A phenylalanine on one of the target's helices, close to a pair of aspartates, is the landmark of this site. The target is [ribosomal protein bS18]-alanine N-acetyltransferase from Erysipelothrix sp., and the binder is a 66-residue minibinder. All structures and binding effects here are computed, not measured in a laboratory.

Target: MDLTINDLDSIMELEVSLFEKPYTRDDYVFLLSDNPHIIAKKLTVNETLIGYGVIQFLYNSANLLTIGIKQDYQSQGYGRKLLLELIEAMKKREVNEIFLEVRVSNQRAINLYKSLGFKENRLRKNYYGNEDGIEMIRKEVENHE

Starting design: RIRLRSSSSSSEEEEEEEEKERMLEEAEEFLFMIQEYESDGGGGALSPPLAPMLYRQIQRFLSKLQ

In silico complex, binder last:
Amino acid sequence: MDLTINDLDSIMELEVSLFEKPYTRDDYVFLLSDNPHIIAKKLTVNETLIGYGVIQFLYNSANLLTIGIKQDYQSQGYGRKLLLELIEAMKKREVNEIFLEVRVSNQRAINLYKSLGFKENRLRKNYYGNEDGIEMIRKEVENHE
Amino acid sequence: RIRLRSSSSSSEEEEEEEEKERMLEEAEEFLFMIQEYESDGGGGALSPPLAPMLYRQIQRFLSKLQ
Repeated sequence: MDLTINDLDSIMELEVSLFEKPYTRDDYVFLLSDNPHIIAKKLTVNETLIGYGVIQFLYNSANLLTIGIKQDYQSQGYGRKLLLELIEAMKKREVNEIFLEVRVSNQRAINLYKSLGFKENRLRKNYYGNEDGIEMIRKEVENHE
Repeated sequence: RIRLRSSSSSSEEEEEEEEKERMLEEAEEFLFMIQEYESDGGGGALSPPLAPMLYRQIQRFLSKLQ
């Protein structure tokens, strides 16, 4: 399902609960207000927002800006489901590479990303201020093969 | 006579240049959107966790054109 500006209050509730350095409300207004370079998806259970992901793309390249799953719903395949939806949306737009950054300590997320074809590319020292980050890249194969 | 052009060879060079132009146009459009948002009333400033990610992707993307 599409994540829209109408989800803003629910997004902010999860954002501040999931991330040490959350994006702001103004950030999400920019990302979700008719932005042609953004694809954003959500997951709901009984109309409650349980997950969201935002990806920014330019022509054939994309950057996963954030992906979050409500604590009680983690480790149940929802992160994988949501990430696959974002990857498929990028494939339909002929995006052939997706970048992300992840905390070096977040092995669960790193393992999930690897299982979906992301590979570690480089270490970004002190990227998070209190911890290093890992840049990972997923490359798409050409469709005509 | 005579036209002895290979359309396939010329087409590949033209397609590469057109692709680079489209890539540049998309990056400039997105950069303009960011700049307009931040300049409009000053109340739309992008946060330190987000703004560097957006600019990094633009820089990373533009470096491919070099």

The binder's first helix lies against target Phe30, His37 and Tyr59, and a loop meets target Asp27. Its second helix runs from target Tyr23 and Leu65 toward Glu97, Glu101 and Glu135. This design is the first running best, and every substitution is in the binder.

## Trial 1: Positions 29 and 37

What follows from glutamate 29 to arginine and tyrosine 37 to arginine, both in the first helix?

Prediction: The variant binds more weakly. Arg37 keeps the tyrosine's hydrogen bond to the target's Asp26 backbone and still touches target Phe30, though perhaps less snugly than a ring. Position 29 loses its faint contact with target His37.

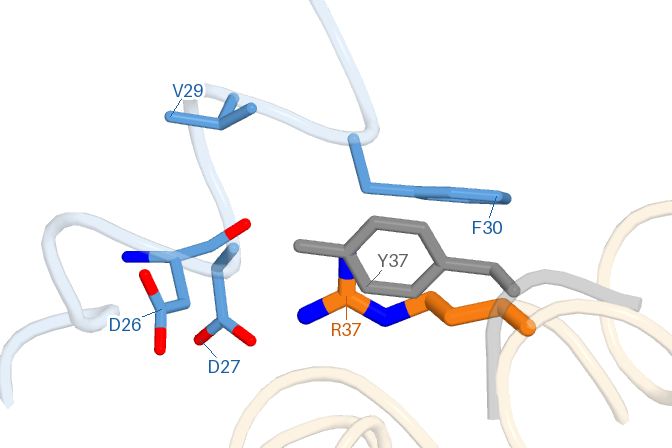
Tyrosine 37 to arginine near target Asp26 and Phe30, with the old side chain gray, the new one orange and target residues blue. Dashes in these pictures mark polar contacts in a single prediction; a bond that most other predictions lack is treated as absent in the text.

## Trial 2: Positions 56 and 60

In the second helix, what about arginine 56 to valine and arginine 60 to lysine?

Prediction: The loss is large. Lys60 preserves the salt bridges to target Glu101 and Glu135, but the short Val56 gives up packing and hydrogen bonding with target Tyr127, making it the likelier cause.

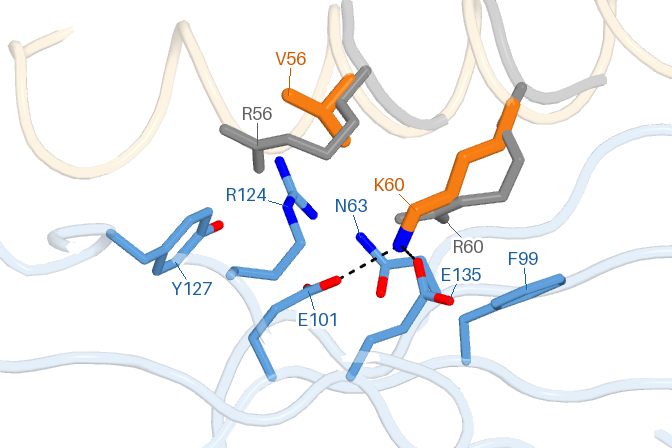
Arginine 56 to valine and arginine 60 to lysine, with target Glu101, Tyr127 and Glu135.

## Trial 3: Positions 7 and 53

How do serine 7 to leucine and methionine 53 to isoleucine fare?

Prediction: Binding is about unchanged. Loop position 7 has no steady target contact either way. In the second helix, Met53 packs against target Leu65 while Ile53 only grazes it, so that packing seems dispensable.

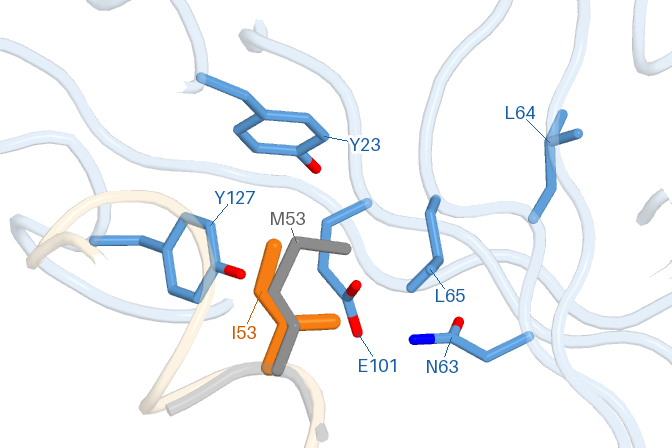
Methionine 53 to isoleucine near target Tyr23 and Leu65.

## Trial 4: Positions 29 and 37

What comes of glutamate 29 to serine with tyrosine 37 to tryptophan?

Prediction: Binding is much weaker. Trp37 rests on target Asp27 and Phe30 but drops the hydrogen bond to Asp26, and Ser29 makes no steady contact. The binder's own Phe30 loses contact with target Phe30, suggesting that the larger ring disturbs the helix's seating.

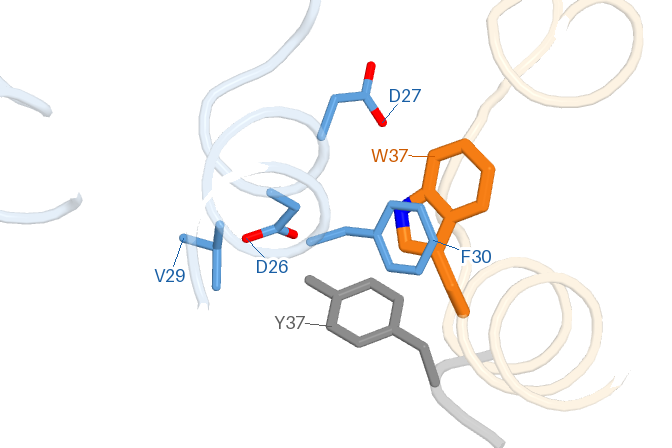
Tyrosine 37 to tryptophan beside target Asp26, Asp27 and Phe30.

## Trial 5: Positions 22 and 37

And arginine 22 to lysine with tyrosine 37 to tryptophan?

Prediction: A large loss results. Lys22 lacks the arginine's hydrogen bond to target Tyr59, and Trp37 keeps only the contact with target Phe30. Both tryptophan variants pull binder Glu19 off target Tyr59, hinting at an effect along the whole first helix.

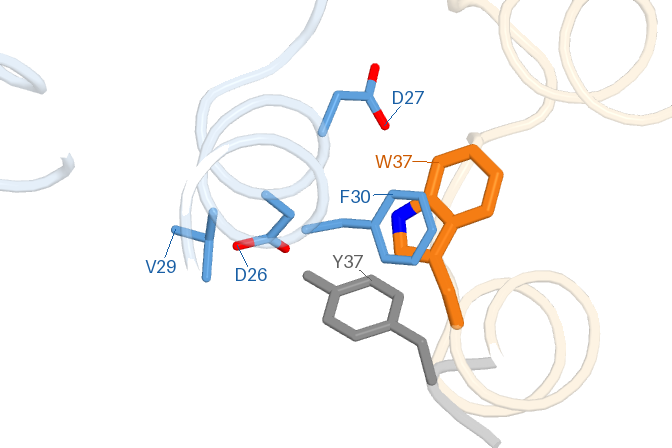
Tyrosine 37 to tryptophan near target Asp26 and Phe30.

## Trial 6: Positions 19 and 54

What happens with glutamate 19 to methionine and leucine 54 to histidine?

Prediction: The variant binds far more weakly, with no reliable placement on the target. Originally, Glu19 rests on target Tyr59, and Leu54, in the second helix, sits against target Phe30 and Leu65. A polar ring plausibly suits that oily patch poorly.

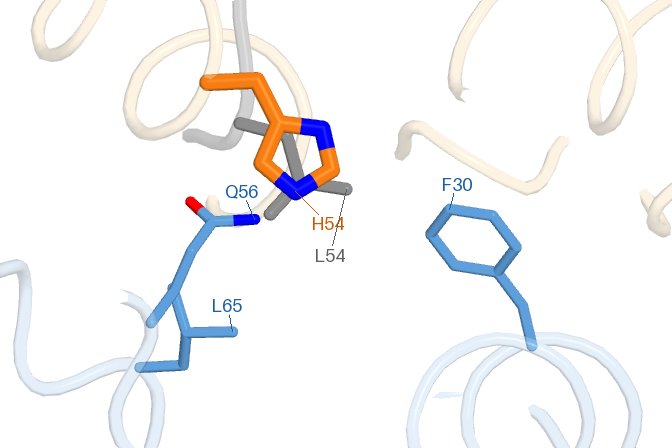
Leucine 54 to histidine with target Phe30, Gln56 and Leu65.

## Trial 7: Positions 56 and 58

Where do arginine 56 to leucine and isoleucine 58 to leucine lead?

Prediction: Binding weakens. Position 58 only brushes target Leu58 either way. Leu56 touches target Arg124 without charge repulsion but, like valine, loses target Tyr127. That contact appears to be worth the nearby like charge.

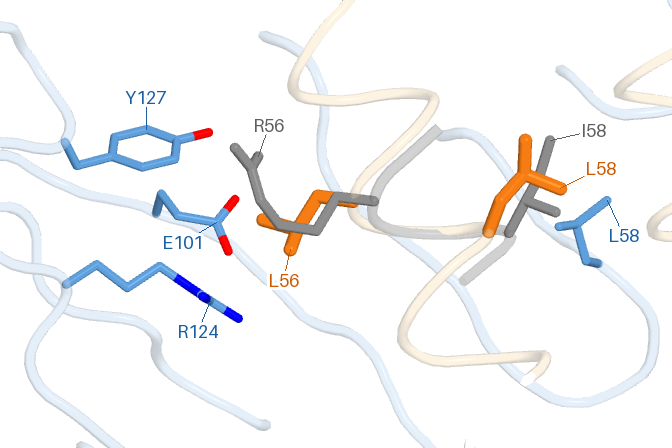
Arginine 56 to leucine and isoleucine 58 to leucine, with target Leu58, Arg124 and Tyr127.

## Trial 8: Positions 30 and 60

What is the effect of phenylalanine 30 to asparagine and arginine 60 to asparagine?

Prediction: The loss is large, and the binding position becomes uncertain. Binder Phe30 normally nestles among target Phe30, His37, Gln56 and Leu58, while Arg60 pairs with glutamates. A small, neutral amide offers neither the ring's surface nor the charge, so either substitution could be responsible.

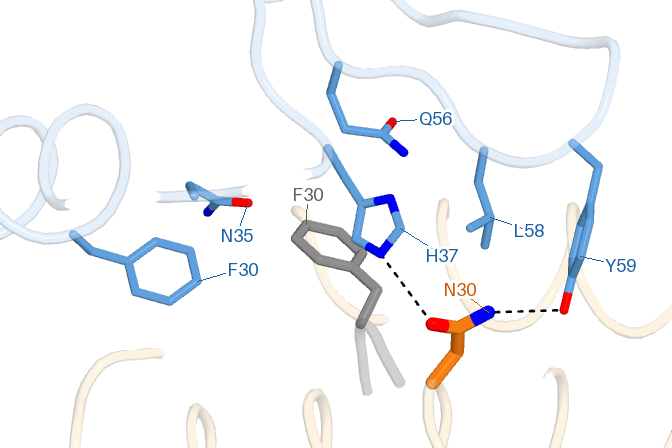
Phenylalanine 30 to asparagine among target Phe30, His37, Gln56 and Leu58.

## Trial 9: Positions 54 and 56

How does leucine 54 to threonine do alongside arginine 56 to leucine?

Prediction: Binding is far weaker, and no dependable arrangement emerges. Leu56 still allows a defined complex in trial 7, so suspicion falls on Thr54, which offers less nonpolar surface to target Phe30 and Leu65.

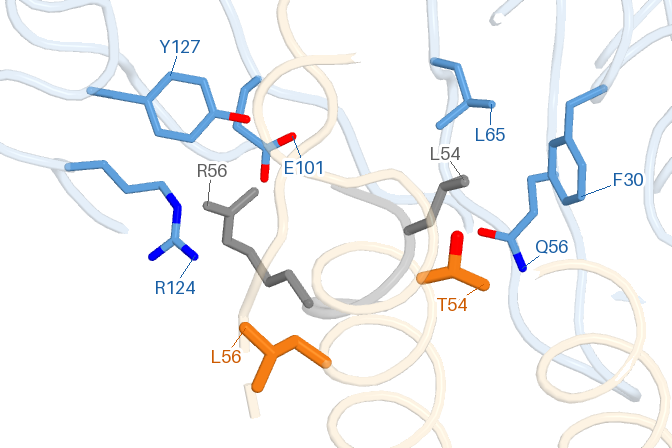
Leucine 54 to threonine and arginine 56 to leucine, laid onto the earlier pose near target Phe30, Leu65 and Tyr127.

## Trial 10: Positions 37 and 53

What do tyrosine 37 to phenylalanine and methionine 53 to lysine bring?

Prediction: The variant binds more tightly and becomes the running best. Phe37 gives up the hydrogen bond but packs against target Asp26 and Phe30. Lys53 retains methionine's packing on target Leu65 and adds hydrogen bonds to that residue's backbone and to target Tyr23. A long chain with a polar tip can serve both purposes, though either substitution may contribute to the gain.

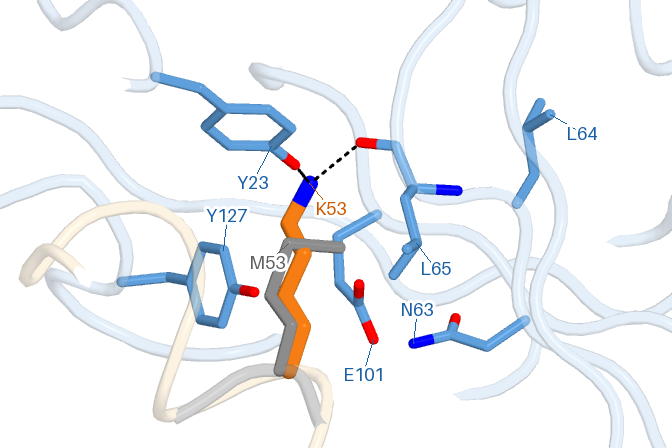
Methionine 53 to lysine with target Tyr23 and Leu65.

## Trial 11: Positions 47 and 60

What follows from serine 47 to tyrosine, in the loop, and arginine 60 to asparagine?

Prediction: Binding is much weaker, and the binder shifts. Ser47 grips target Asp27 through side-chain and backbone hydrogen bonds, whereas Tyr47 lies by target Lys21 and residues 127 to 129. Asn60 loses target Phe99, Arg60's remaining partner in the running best. Losing the loop's anchor may explain the movement.

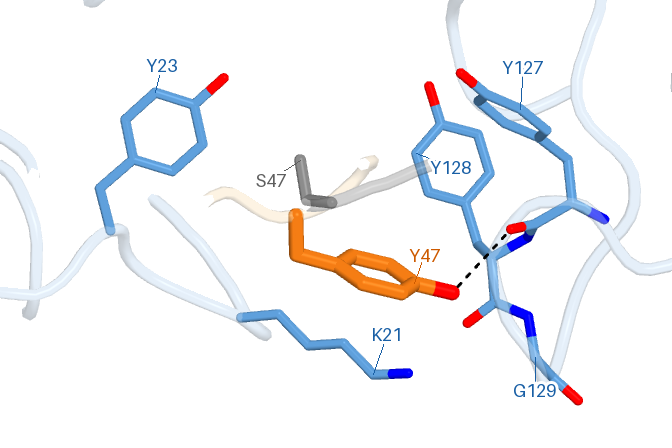
Serine 47 to tyrosine near target Lys21 and Tyr128, with the old binder laid onto the new pose.

## Trial 12: Positions 26 and 60

What about glutamate 26 to threonine and arginine 60 to alanine?

Prediction: Binding stays about level. In the first helix, Thr26 trades contact with target Tyr59 for Leu58, while Ala60 lets go of target Phe99. Arg60 thus seems dispensable here, unless Thr26 compensates.

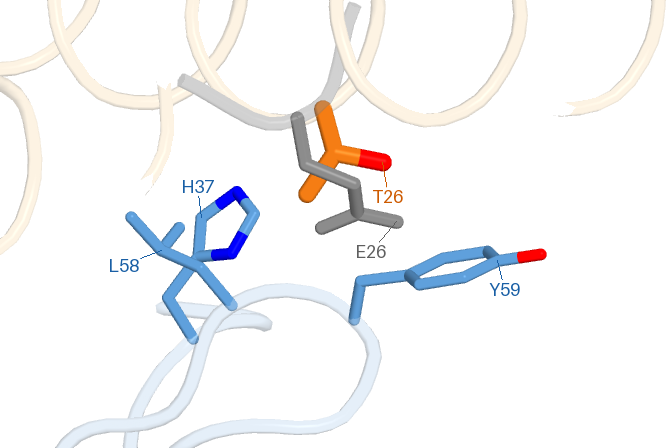
Glutamate 26 to threonine beside target His37, Leu58 and Tyr59.

## Trial 13: Positions 54 and 60

How do leucine 54 to serine and arginine 60 to methionine compare?

Prediction: They bring a large loss and no trustworthy placement. Since position 60 accepts alanine in trial 12, the likelier cause is Ser54, too small and polar to cover target Phe30 and Leu65.

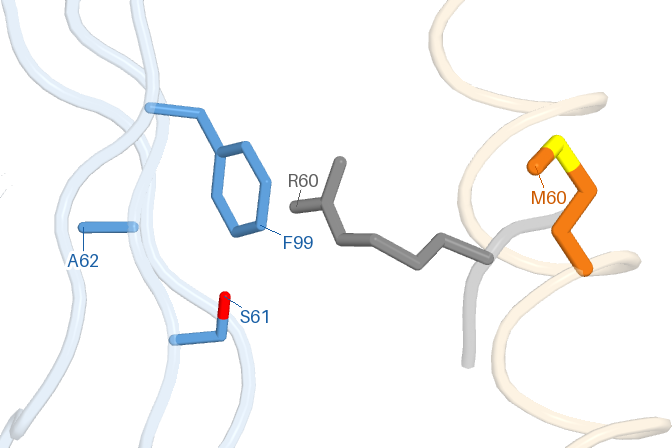
Arginine 60 to methionine near target Phe99, laid onto the earlier pose.

## Trial 14: Positions 29 and 37

What comes of glutamate 29 to isoleucine and phenylalanine 37 to tyrosine?

Prediction: The variant binds more weakly, even though Tyr37 recovers its hydrogen bond to the target's Asp26 backbone. Ile29, like glutamate, merely skims target His37. Phenylalanine therefore seems preferable at 37, although the contacts do not show why.

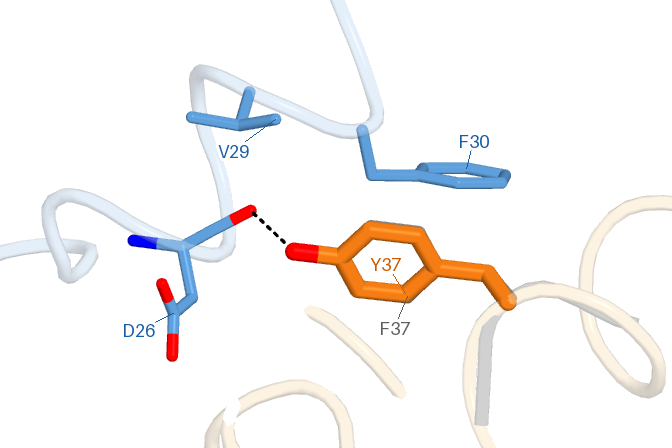
Phenylalanine 37 to tyrosine with target Asp26 and Phe30.

## Trial 15: Positions 50 and 54

What happens with leucine 50 to phenylalanine and leucine 54 to tyrosine?

Prediction: Binding falls sharply, leaving the complex poorly defined. Leu50 fits among target Tyr23, Asp27, Leu31 and Leu65, one helical turn from binder Leu54. Aromatic rings may be too bulky for this patch.

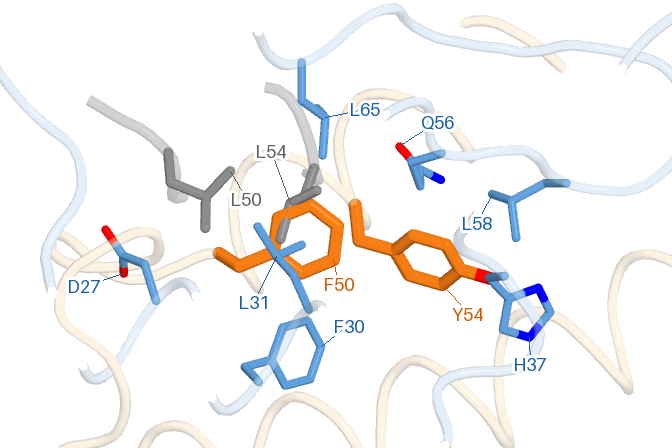
Leucine 50 to phenylalanine and leucine 54 to tyrosine, laid onto the earlier pose near target Phe30, Leu31 and Leu65.

## Trial 16: Positions 37 and 47

And phenylalanine 37 to leucine with serine 47 to glycine?

Prediction: The loss is large, with no reliable docking. Leucine removes the ring that meets target Asp26 and Phe30, and glycine removes the hydroxyl that bonds to target Asp27, perhaps also loosening the loop. Their effects cannot be separated.

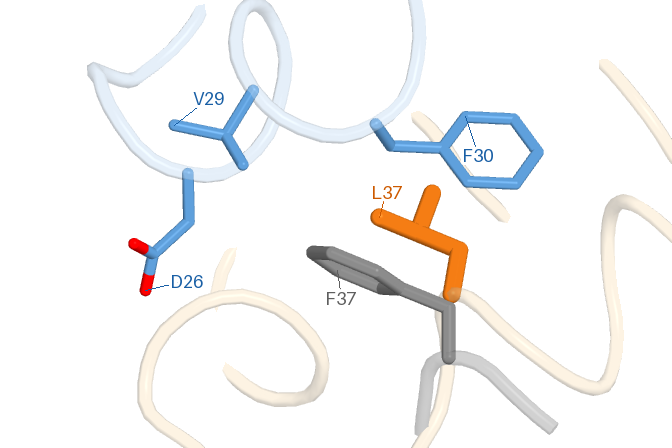
Phenylalanine 37 to leucine near target Asp26 and Phe30, laid onto the earlier pose.

## Trial 17: Positions 29 and 34

Where do glutamate 29 to lysine and isoleucine 34 to methionine lead?

Prediction: There is little change. Met34, in the first helix, takes over isoleucine's nonpolar packing on target Phe30. Lys29 hardly reaches target His37, which may be why reversing the charge is tolerated.

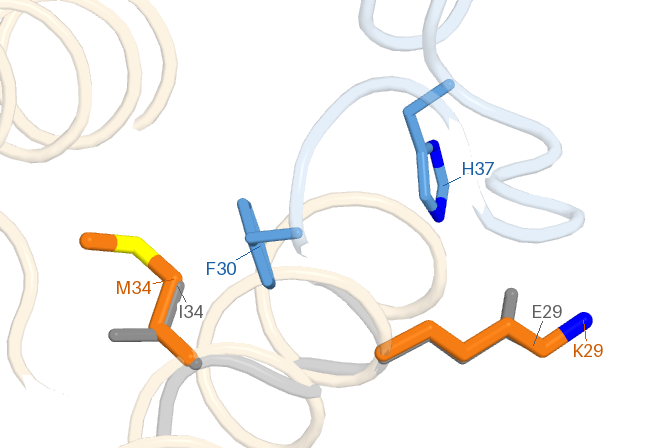
Glutamate 29 to lysine and isoleucine 34 to methionine, with target Phe30 and His37.

## Trial 18: Positions 26 and 61

What do glutamate 26 to glutamine and phenylalanine 61 to valine bring?

Prediction: The gain is large, and the variant becomes the running best. Gln26 keeps the packing on target Tyr59, adds a hydrogen bond to its backbone and touches target His37. In the second helix, Val61 keeps target Leu58 but releases Ser61. Binder Met33 now reaches target Phe30, and binder Ala45 bonds through its backbone to target Asp26. A neutral amide and a smaller side chain may let the helices settle better, but neither is tested alone.

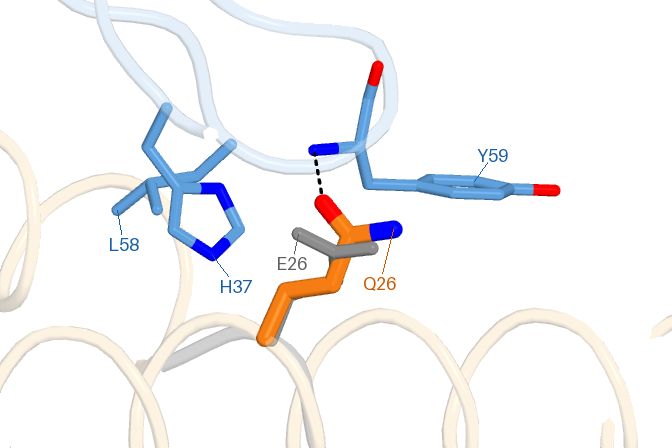
Glutamate 26 to glutamine with target His37, Leu58 and Tyr59.

## What the target wants

The best design, from trial 18, carries Gln26, Phe37, Lys53 and Val61 and is predicted to bind much more tightly than the start.

Final design: RIRLRSSSSSSEEEEEEEEKERMLEQAEEFLFMIQEFESDGGGGALSPPLAPKLYRQIQRVLSKLQ

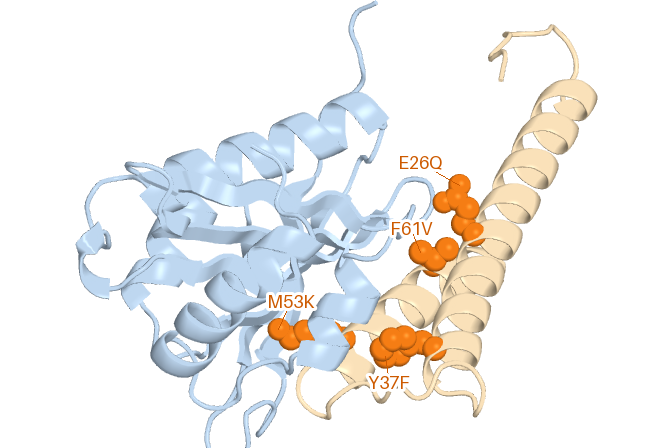
The final complex, with the target pale blue, the binder pale orange and side chains that differ from the start as orange spheres.

The predictions favor a nonpolar core around target Phe30 and Leu65, built from binder Phe30, Phe37, Leu50 and Leu54, with isoleucine or methionine at 34. Around it they favor well-placed hydrogen bonds: binder Ser47 to target Asp27, Lys53 to target Tyr23 and the Leu65 backbone, and Gln26 to the target's Tyr59 backbone. Gln26 is favored together with a compact valine at 61, and arginine at 56 reaches target Tyr127.

Binder positions 7 and 29 look more forgiving, as does 60, despite its salt bridges in the final model. With the caution that every substitution comes in a pair, the predictions argue against tryptophan at 37, polar or aromatic replacements at 54, shorter nonpolar side chains at 56, and giving up serine at 47.